# Side-chain swaps in a minibinder against ribosomal protein S27

The target is ribosomal protein S27 from Methylobacteriaceae.

Target sequence: MSGILVVALVCLSSVPAQDCTRDTAQDVMTAPAHSPQECLLLGPSIAAGSGRGTEPGTYVKTVCERRR

Starting binder: SQEEINYFMSILARLIASMSKKRLRAFMFQLKLNIGDYLRSAVRDLRKNAGGSEKGRKAIKILEIILADDEGKLDELYRLASEVVAMN

Here is the predicted structure of the unmutated complex.
């Protein structure tokens, strides 16, 4: 069973989505997921629950990372 | 696949049904922003494969409200999600 890590990245709006990474983000939020479908939904859910990405000048990019 | 989309919709409906209105507004925005293309693809698959069923029609409507980002339909979204959860 491979692990899937939900990664929610808080980036400044001046940073294009392609450049929003763990290294450039203002904050990184993570959680485990049990399936790709769950990961697709948990990223946006974490963002929504955090209140981040609604702050002026920020957004949240969510990605799914496979872990070893 | 149809099974993967059904599983996705079951999770989505449960999440919607459990959220406050404030969180649901933010959630709809984040879904469209981050996985809008997947949602559009899911609508197409559901129309093709499940549009004749009551559960499938409700699932399609849920996704359409999210894609439209229509805050005026939050109560309808809750109702549809609750109904889908109940249909297991």
């Amino acid at each position: 069973m491979s692990g899937i890590l939900v990664v929610a990245l808080v980036c400044l709006s001046s940073v294009p989505a392609q450049d929003c990474t763990r290294d450039t983000a203002q904050d990184v939020m993570t959680a485990p997921a049990h399936s790709p479908q769950e990961c697709l939904l948990l990223g946006p859910s974490i963002a929504a629950g955090s209140g981040r990405g609604t702050e002026p000048g920020t957004y949240v990019k969510t990605v799914c990372e496979r872990r070893r | 696949s149809q099974e993967e989309i059904n599983y996705f919709m079951s999770i989505l409906a449960r999440l919607i049904a459990s959220m406050s209105k404030k969180r649901l507004r933010a959630f709809m925005f984040q879904l469209k922003l981050n996985i809008g293309d997947y949602l559009r693809s899911a609508v197409r698959d559901l129309r093709k494969n499940a549009g004749g069923s009551e559960k499938g029609r409700k699932a399609i409507k849920i996704l359409e409200i999210i894609l439209a980002d229509d805050e005026g339909k939050l109560d309808e979204l809750y109702r549809l999600a609750s109904e889908v959860v109940a249909m297991n």

All structures and binding changes here come from a computational prediction of each complex, not from measurement.

1. Swapping asparagine 34 to glutamine, in the binder's second helix, gives a predicted gain. Asn34 hydrogen-bonds to the backbone of target Val60 and Thr62, whereas Gln34 bonds to Thr62 and lies against Pro44 and Val60. The extra methylene probably lets the side chain combine polar and nonpolar contact. Binder Tyr7 and Phe29 also pick up target Ser35 and Thr54, respectively. This mutant becomes the reference, the best design so far, on which further swaps are made and judged.

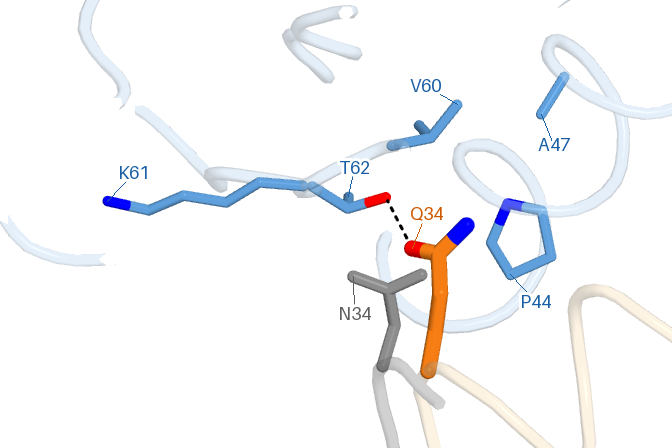
Asparagine 34 to glutamine, with the old side chain gray, the new one orange, and target residues including Pro44, Val60 and Thr62 blue. In every panel, a dashed line is a polar contact in that particular model; the text goes by what most predictions agree on, which may be fewer bonds.

2. Arginine 23 to histidine with glutamine 34 to isoleucine, both in helix 2, brings a large predicted loss. His23 keeps target Ala48 but gives up arginine's hydrogen bonding to Ser45 and contact with Gly49. Ile34 still meets target Pro44 and Val60, but its side chain cannot bond to Thr62. Either swap could be responsible.

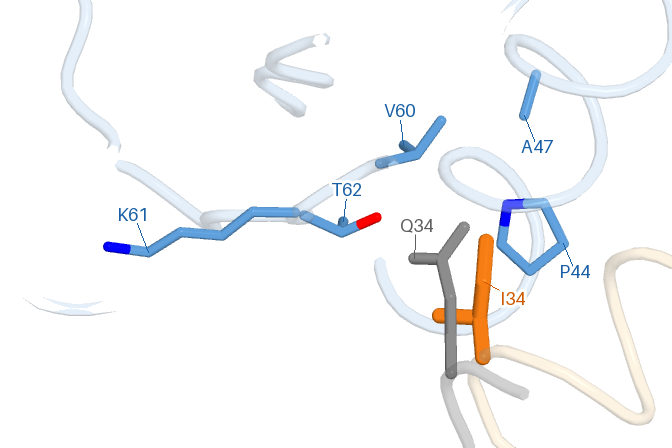
Glutamine 34 to isoleucine, beside target Pro44, Val60 and Thr62.

3. With tyrosine 7 to lysine in helix 1 and phenylalanine 29 to lysine in helix 2, the mutant is expected to be a stronger binder. Lys7 retains target Gln37 but not Ser35, Lys29 lets go of target Thr54, and binder Leu15 comes off target Leu41. These lost contacts do not explain the improvement. Both swaps enter the reference.

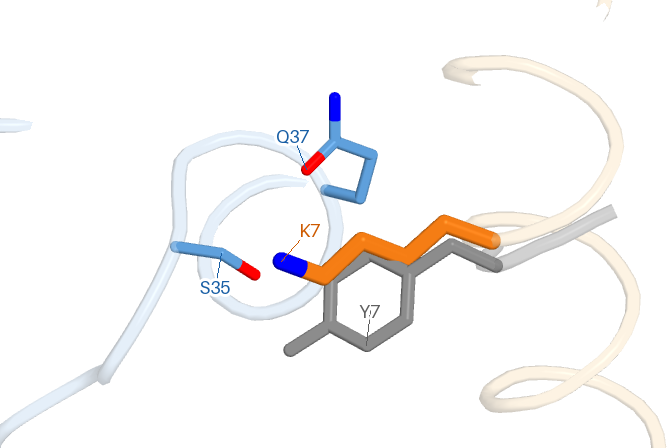
Tyrosine 7 to lysine, near target Ser35 and Gln37.

4. Glutamate 4 to asparagine, lysine 7 to serine and arginine 23 to isoleucine are together predicted to be beneficial. In helix 1, Asn4 settles against target Gln37, which glutamate only grazed, while the short Ser7 largely withdraws from it. Ile23 keeps only target Ala48, so hydrogen bonding to Ser45 appears dispensable. No swap can be credited alone, and all three pass into the reference.

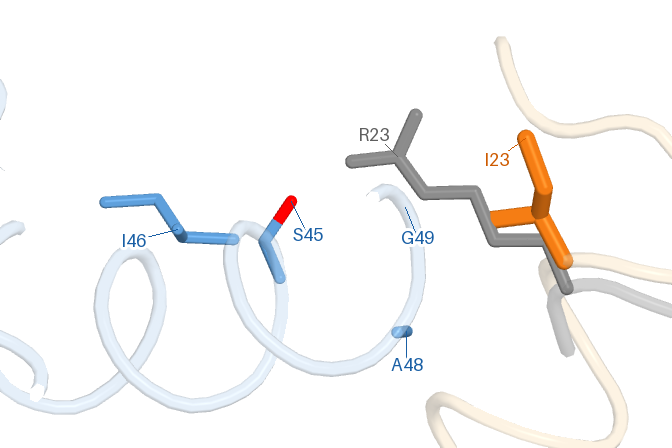
Arginine 23 to isoleucine, facing target Ser45, Ala48 and Gly49.

5. Leucine 31 to histidine plus glutamine 34 to serine, both in helix 2, is strongly disfavored by the calculation. Leu31 and Gln34 both rest on target Pro44 in the reference, but the mutant cannot be placed reliably. A polar imidazole may suit the nonpolar proline ring poorly, and serine may be too short to reach target Thr62.

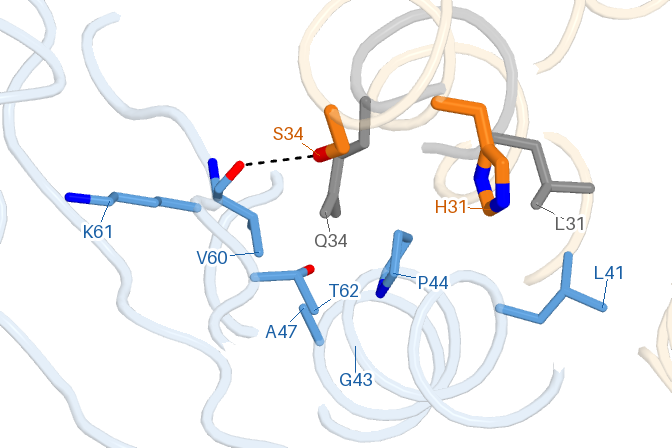
Leucine 31 to histidine and glutamine 34 to serine, with target Pro44, Val60 and Thr62.

6. Glutamine 34 to lysine, on its own, makes a much poorer predicted binder. Lys34 hydrogen-bonds to the backbone of target Val60, but forfeits the Thr62 bond and the packing against Pro44 and Val60. A hydrogen bond alone is apparently insufficient here, and the charged amine may also be costly to withdraw from water.

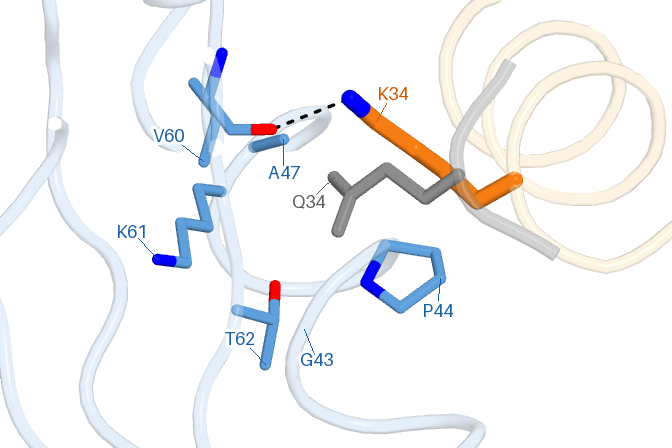
Glutamine 34 to lysine, among target Pro44, Val60, Lys61 and Thr62.

7. Leucine 12 to isoleucine, in helix 1, is predicted to be neutral. Both isomers sit against target Leu41, suggesting that this hydrophobic contact tolerates a change in branching. The reference keeps Leu12.

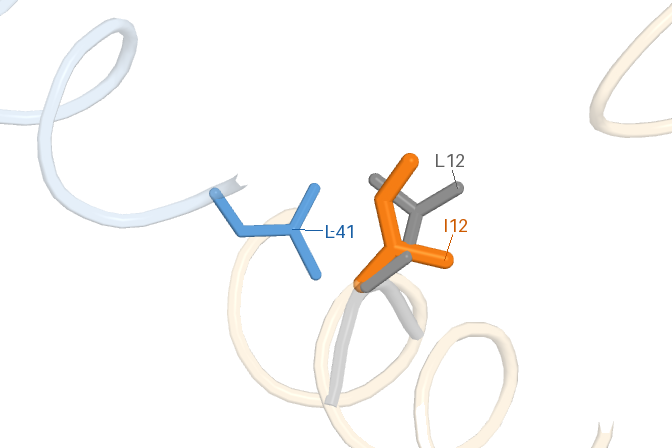
Leucine 12 to isoleucine, next to target Leu41.

8. Combining phenylalanine 27 to tyrosine, glutamine 34 to asparagine and leucine 77 to isoleucine is predicted to be highly deleterious. In helix 2, Tyr27 preserves the ring's contacts and bonds to the backbone of target Leu41, while Asn34 retains only target Val60. Position 77, in helix 4, makes no lasting contact either way. Binder Leu15 gains target Leu42, and binder Ile23 loses target Ala48. The shorter amide at 34 is a plausible cause, since it reverses the first swap.

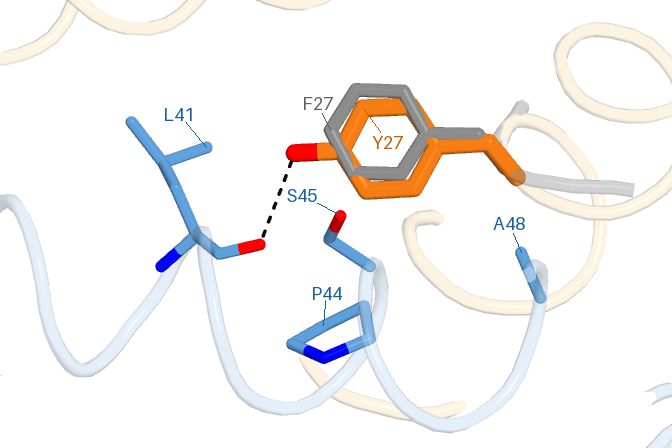
Phenylalanine 27 to tyrosine, with target Leu41, Pro44, Ser45 and Ala48.

9. The mutant carrying glutamine 34 to methionine and isoleucine 35 to leucine is expected to be a weaker binder. Met34 covers target Gly43, Pro44 and Val60, and its helix 2 neighbor Leu35 engages target Leu40 and Pro44, where isoleucine only brushed Leu40. The added nonpolar contact seems not to repay the missing Thr62 bond, although binder Ile23 also slips off target Ala48.

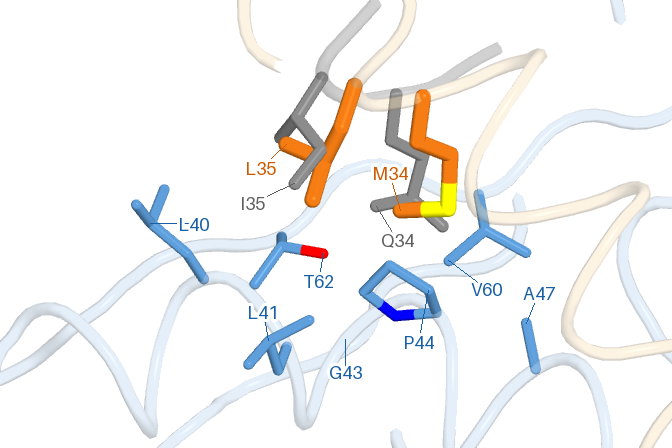
Glutamine 34 to methionine and isoleucine 35 to leucine, near target Leu40, Pro44, Val60 and Thr62.

10. Phenylalanine 8 to tryptophan, glutamine 30 to methionine and leucine 31 to histidine produce a large predicted loss. In the reference, Phe8 of helix 1 spans target Gln37, Leu40 and Leu41, while Gln30 of helix 2 meets target Pro44 and Ala47. The mutant has no dependable binding geometry, so its contacts are unknown. His31 recurs from mutant 5, which makes it a suspect without isolating it.

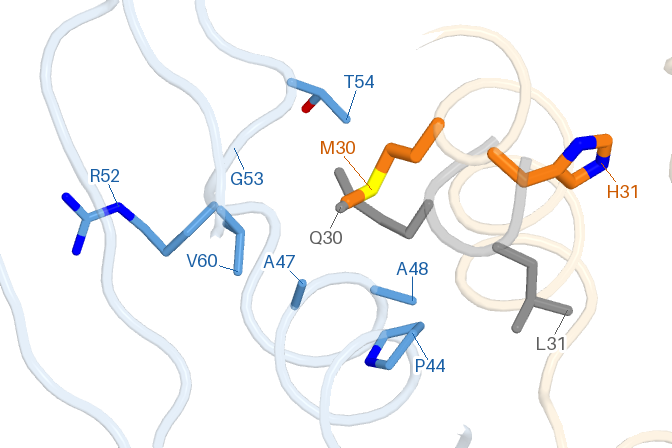
Glutamine 30 to methionine and leucine 31 to histidine, overlaid on the reference pose near target Pro44, Ala47 and Ala48.

11. Asparagine 4 to threonine leaves predicted binding essentially unchanged. Either small polar side chain leans on target Gln37 from the start of helix 1, so the amide seems unnecessary. Asn4 stays in the reference.

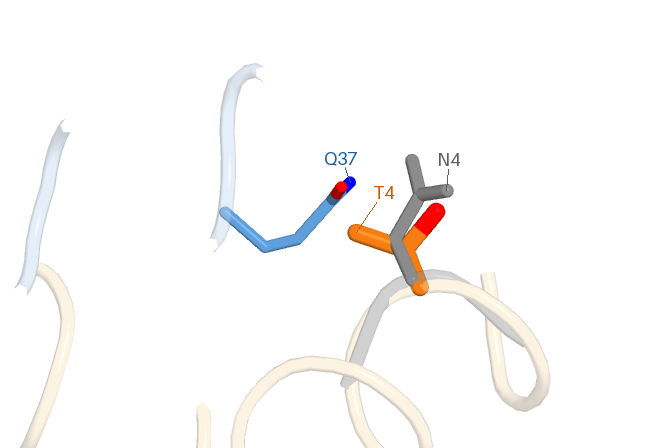
Asparagine 4 to threonine, beside target Gln37.

12. Phenylalanine 8 to asparagine, leucine 15 to valine and glutamine 34 to lysine yield a far poorer predicted binder. Its position on the target is uncertain. Phe8 and Leu15 of helix 1 both touch target Leu41 in the current reference, so shrinking them probably strips away hydrophobic cover, and Lys34 is already strongly disfavored alone.

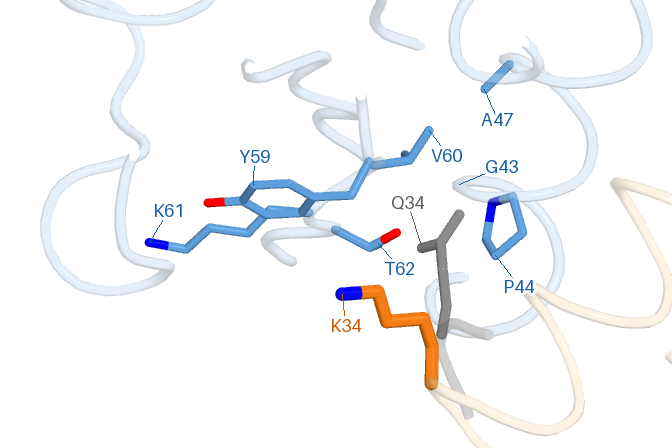
Glutamine 34 to lysine, with target Pro44, Tyr59, Val60 and Thr62.

13. Taken together, phenylalanine 8 to tryptophan, leucine 12 to arginine and leucine 31 to valine are heavily disfavored by the calculation. No trustworthy arrangement of the complex emerges. Judging from the old contacts, Arg12 would bring charge against target Leu41, Val31 might fall short of target Pro44, and Trp8 would need more room.

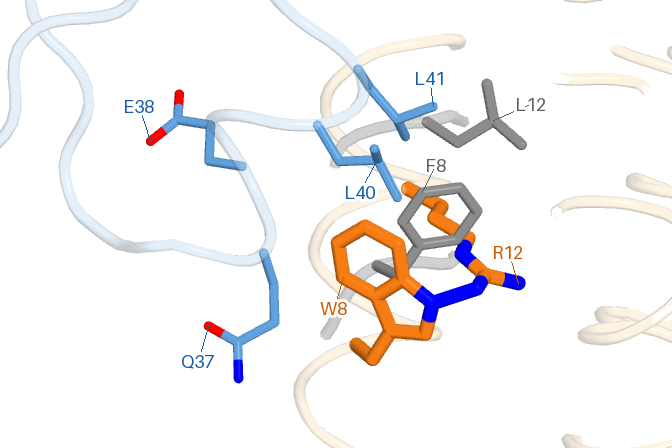
Phenylalanine 8 to tryptophan and leucine 12 to arginine, near target Gln37, Leu40 and Leu41.

14. With phenylalanine 8 to tryptophan, methionine 19 to serine and glutamine 34 to serine, the design is expected to be a much weaker binder. Trp8 holds target Gln37 and Leu41 but loses Leu40, and loop residue 19 gives up a marginal contact with target Ser45. Ser34 merely skims target Pro44, leaving Val60 and Thr62. A new hydrogen bond from binder Asn4 to target Gln37 apparently cannot compensate.

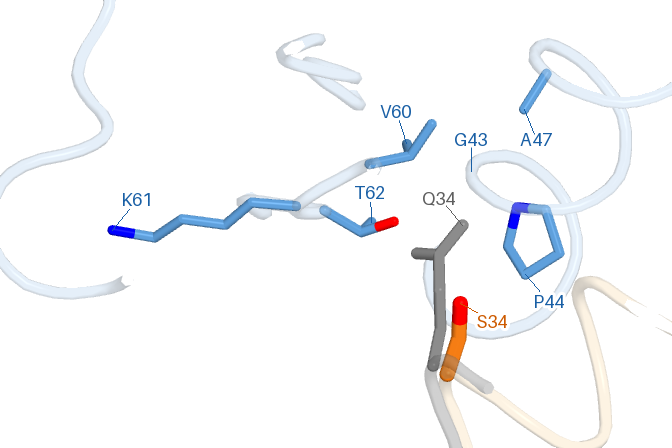
Glutamine 34 to serine, opposite target Pro44, Val60 and Thr62.

15. Isoleucine 23 to lysine is neither favored nor disfavored by the calculation. Lys23 keeps target Ala48, adds Gly49 and hydrogen-bonds to Ser45, much as the original arginine does. As in mutant 4, these extra contacts seem to matter little. The reference retains Ile23.

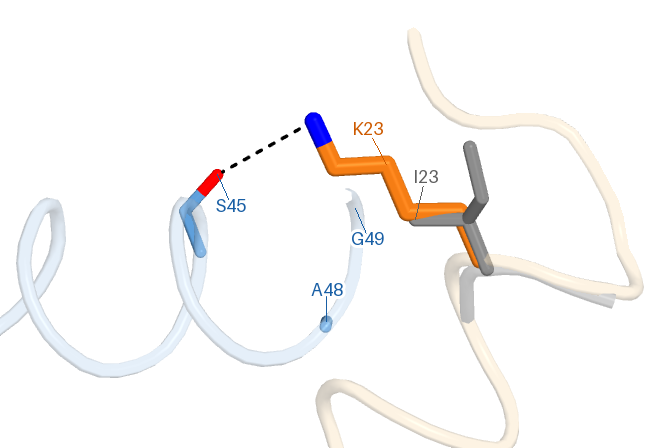
Isoleucine 23 to lysine, alongside target Ser45, Ala48 and Gly49.

16. Arginine 25 to lysine with phenylalanine 27 to tyrosine, both in helix 2, is predicted to be neutral. Neither residue at 25 engages the target steadily. Tyr27 stays on target Pro44, Ser45 and Ala48 and again bonds to the Leu41 backbone, while binder Leu15 gains target Leu42 and binder Phe8 loses target Leu40. The pair is not kept, but the tolerance of tyrosine strengthens the case against Asn34 in mutant 8.

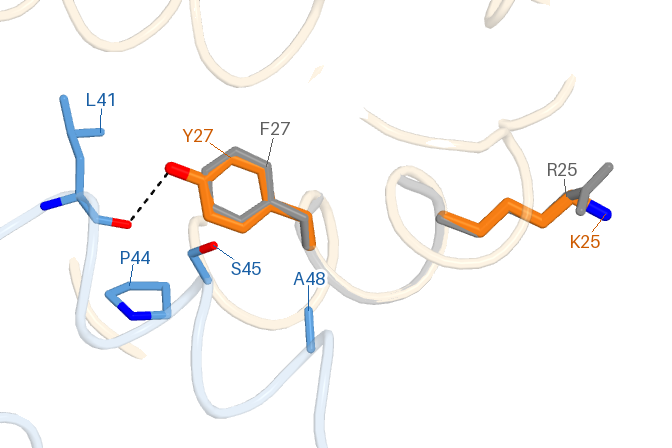
Arginine 25 to lysine and phenylalanine 27 to tyrosine, with target Leu41, Pro44, Ser45 and Ala48.

17. Leucine 12 to asparagine, leucine 31 to methionine and glutamine 34 to arginine add up to a severe predicted loss. The placement is too uncertain to read contacts from. Asn12 presumably offers target Leu41 a poorer nonpolar partner, and Arg34 may share lysine's difficulty near target Val60 and Thr62. The part played by Met31 cannot be separated out.

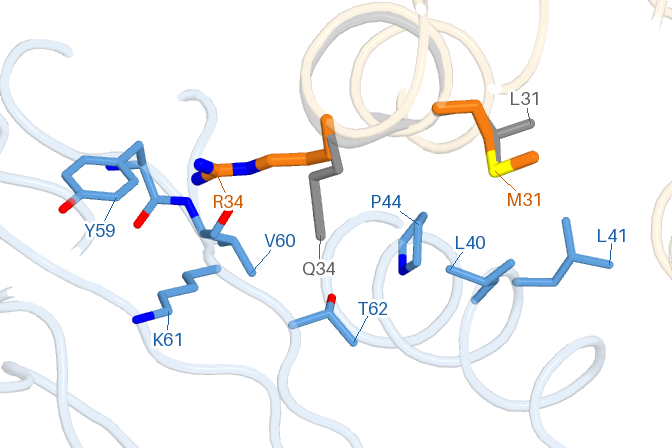
Leucine 31 to methionine and glutamine 34 to arginine, superimposed on the reference pose near target Pro44, Val60 and Thr62.

18. Glutamine 30 to tyrosine with leucine 31 to methionine is predicted to be strongly deleterious. Tyr30 keeps target Pro44 and Ala47, adds Ala48, Thr54 and Val60, and bonds to the backbone of Arg52 and Gly53. Met31 reaches target Leu41 as well as Pro44. However, binder Phe27 loses target Ala48, and binder Gln34 loses target Val60. The new side chains may be making their contacts by displacing more useful ones.

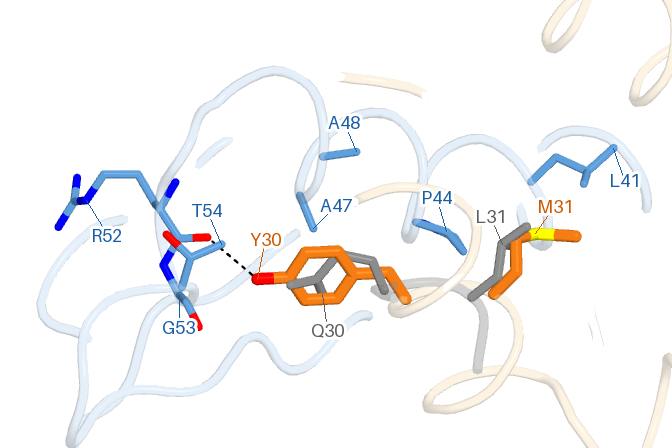
Glutamine 30 to tyrosine and leucine 31 to methionine, among target Leu41, Pro44, Arg52, Gly53 and Thr54.

The best design overall is mutant 4, a far better predicted binder than the start, with a confidently modelled interface. Its net swaps are glutamate 4 to asparagine, tyrosine 7 to serine, arginine 23 to isoleucine, phenylalanine 29 to lysine and asparagine 34 to glutamine.

Final binder: SQENINSFMSILARLIASMSKKILRAFMKQLKLQIGDYLRSAVRDLRKNAGGSEKGRKAIKILEIILADDEGKLDELYRLASEVVAMN

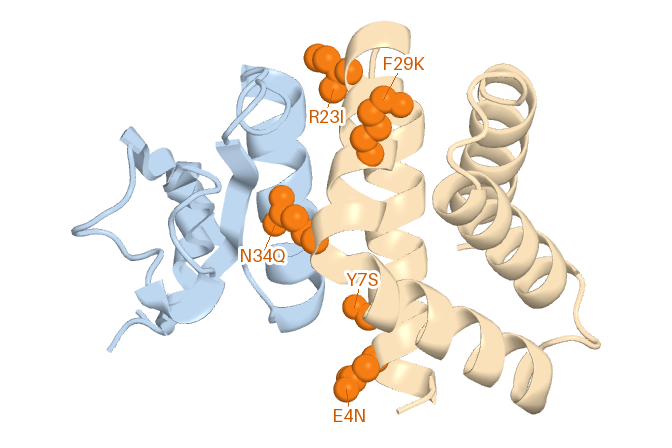
The final complex, with the target pale blue, the binder pale orange and the side chains that differ from the start as orange spheres.

The predictions favor a largely hydrophobic face, built from two binder helices, over target Leu40, Leu41, Pro44 and Ala48. Binder Phe8, Ile11, Leu12 and Leu15 gather around target Leu41, and binder Phe8 and Tyr38 cover target Leu40. Binder Phe27, Gln30 and Leu31 surround target Pro44, while binder Ile23, Ala26 and Phe27 meet target Ala48. The clearest preference is for glutamine at binder position 34, apparently because this neutral side chain can lie along target Pro44 and Val60 while hydrogen-bonding to Thr62.

Elsewhere on the binder, the calculation accepts asparagine or threonine at 4, leucine or isoleucine at 12, isoleucine or lysine at 23, and phenylalanine or tyrosine at 27, and it needs no aromatic ring at 7 or 29. It disfavors every mutant that replaces Gln34. The same holds for replacing Phe8, Gln30 or Leu31, or making position 12 polar, though those swaps appear only in combinations. Extra contacts are not in themselves a predicted gain, particularly when they come at the expense of those made by Gln34.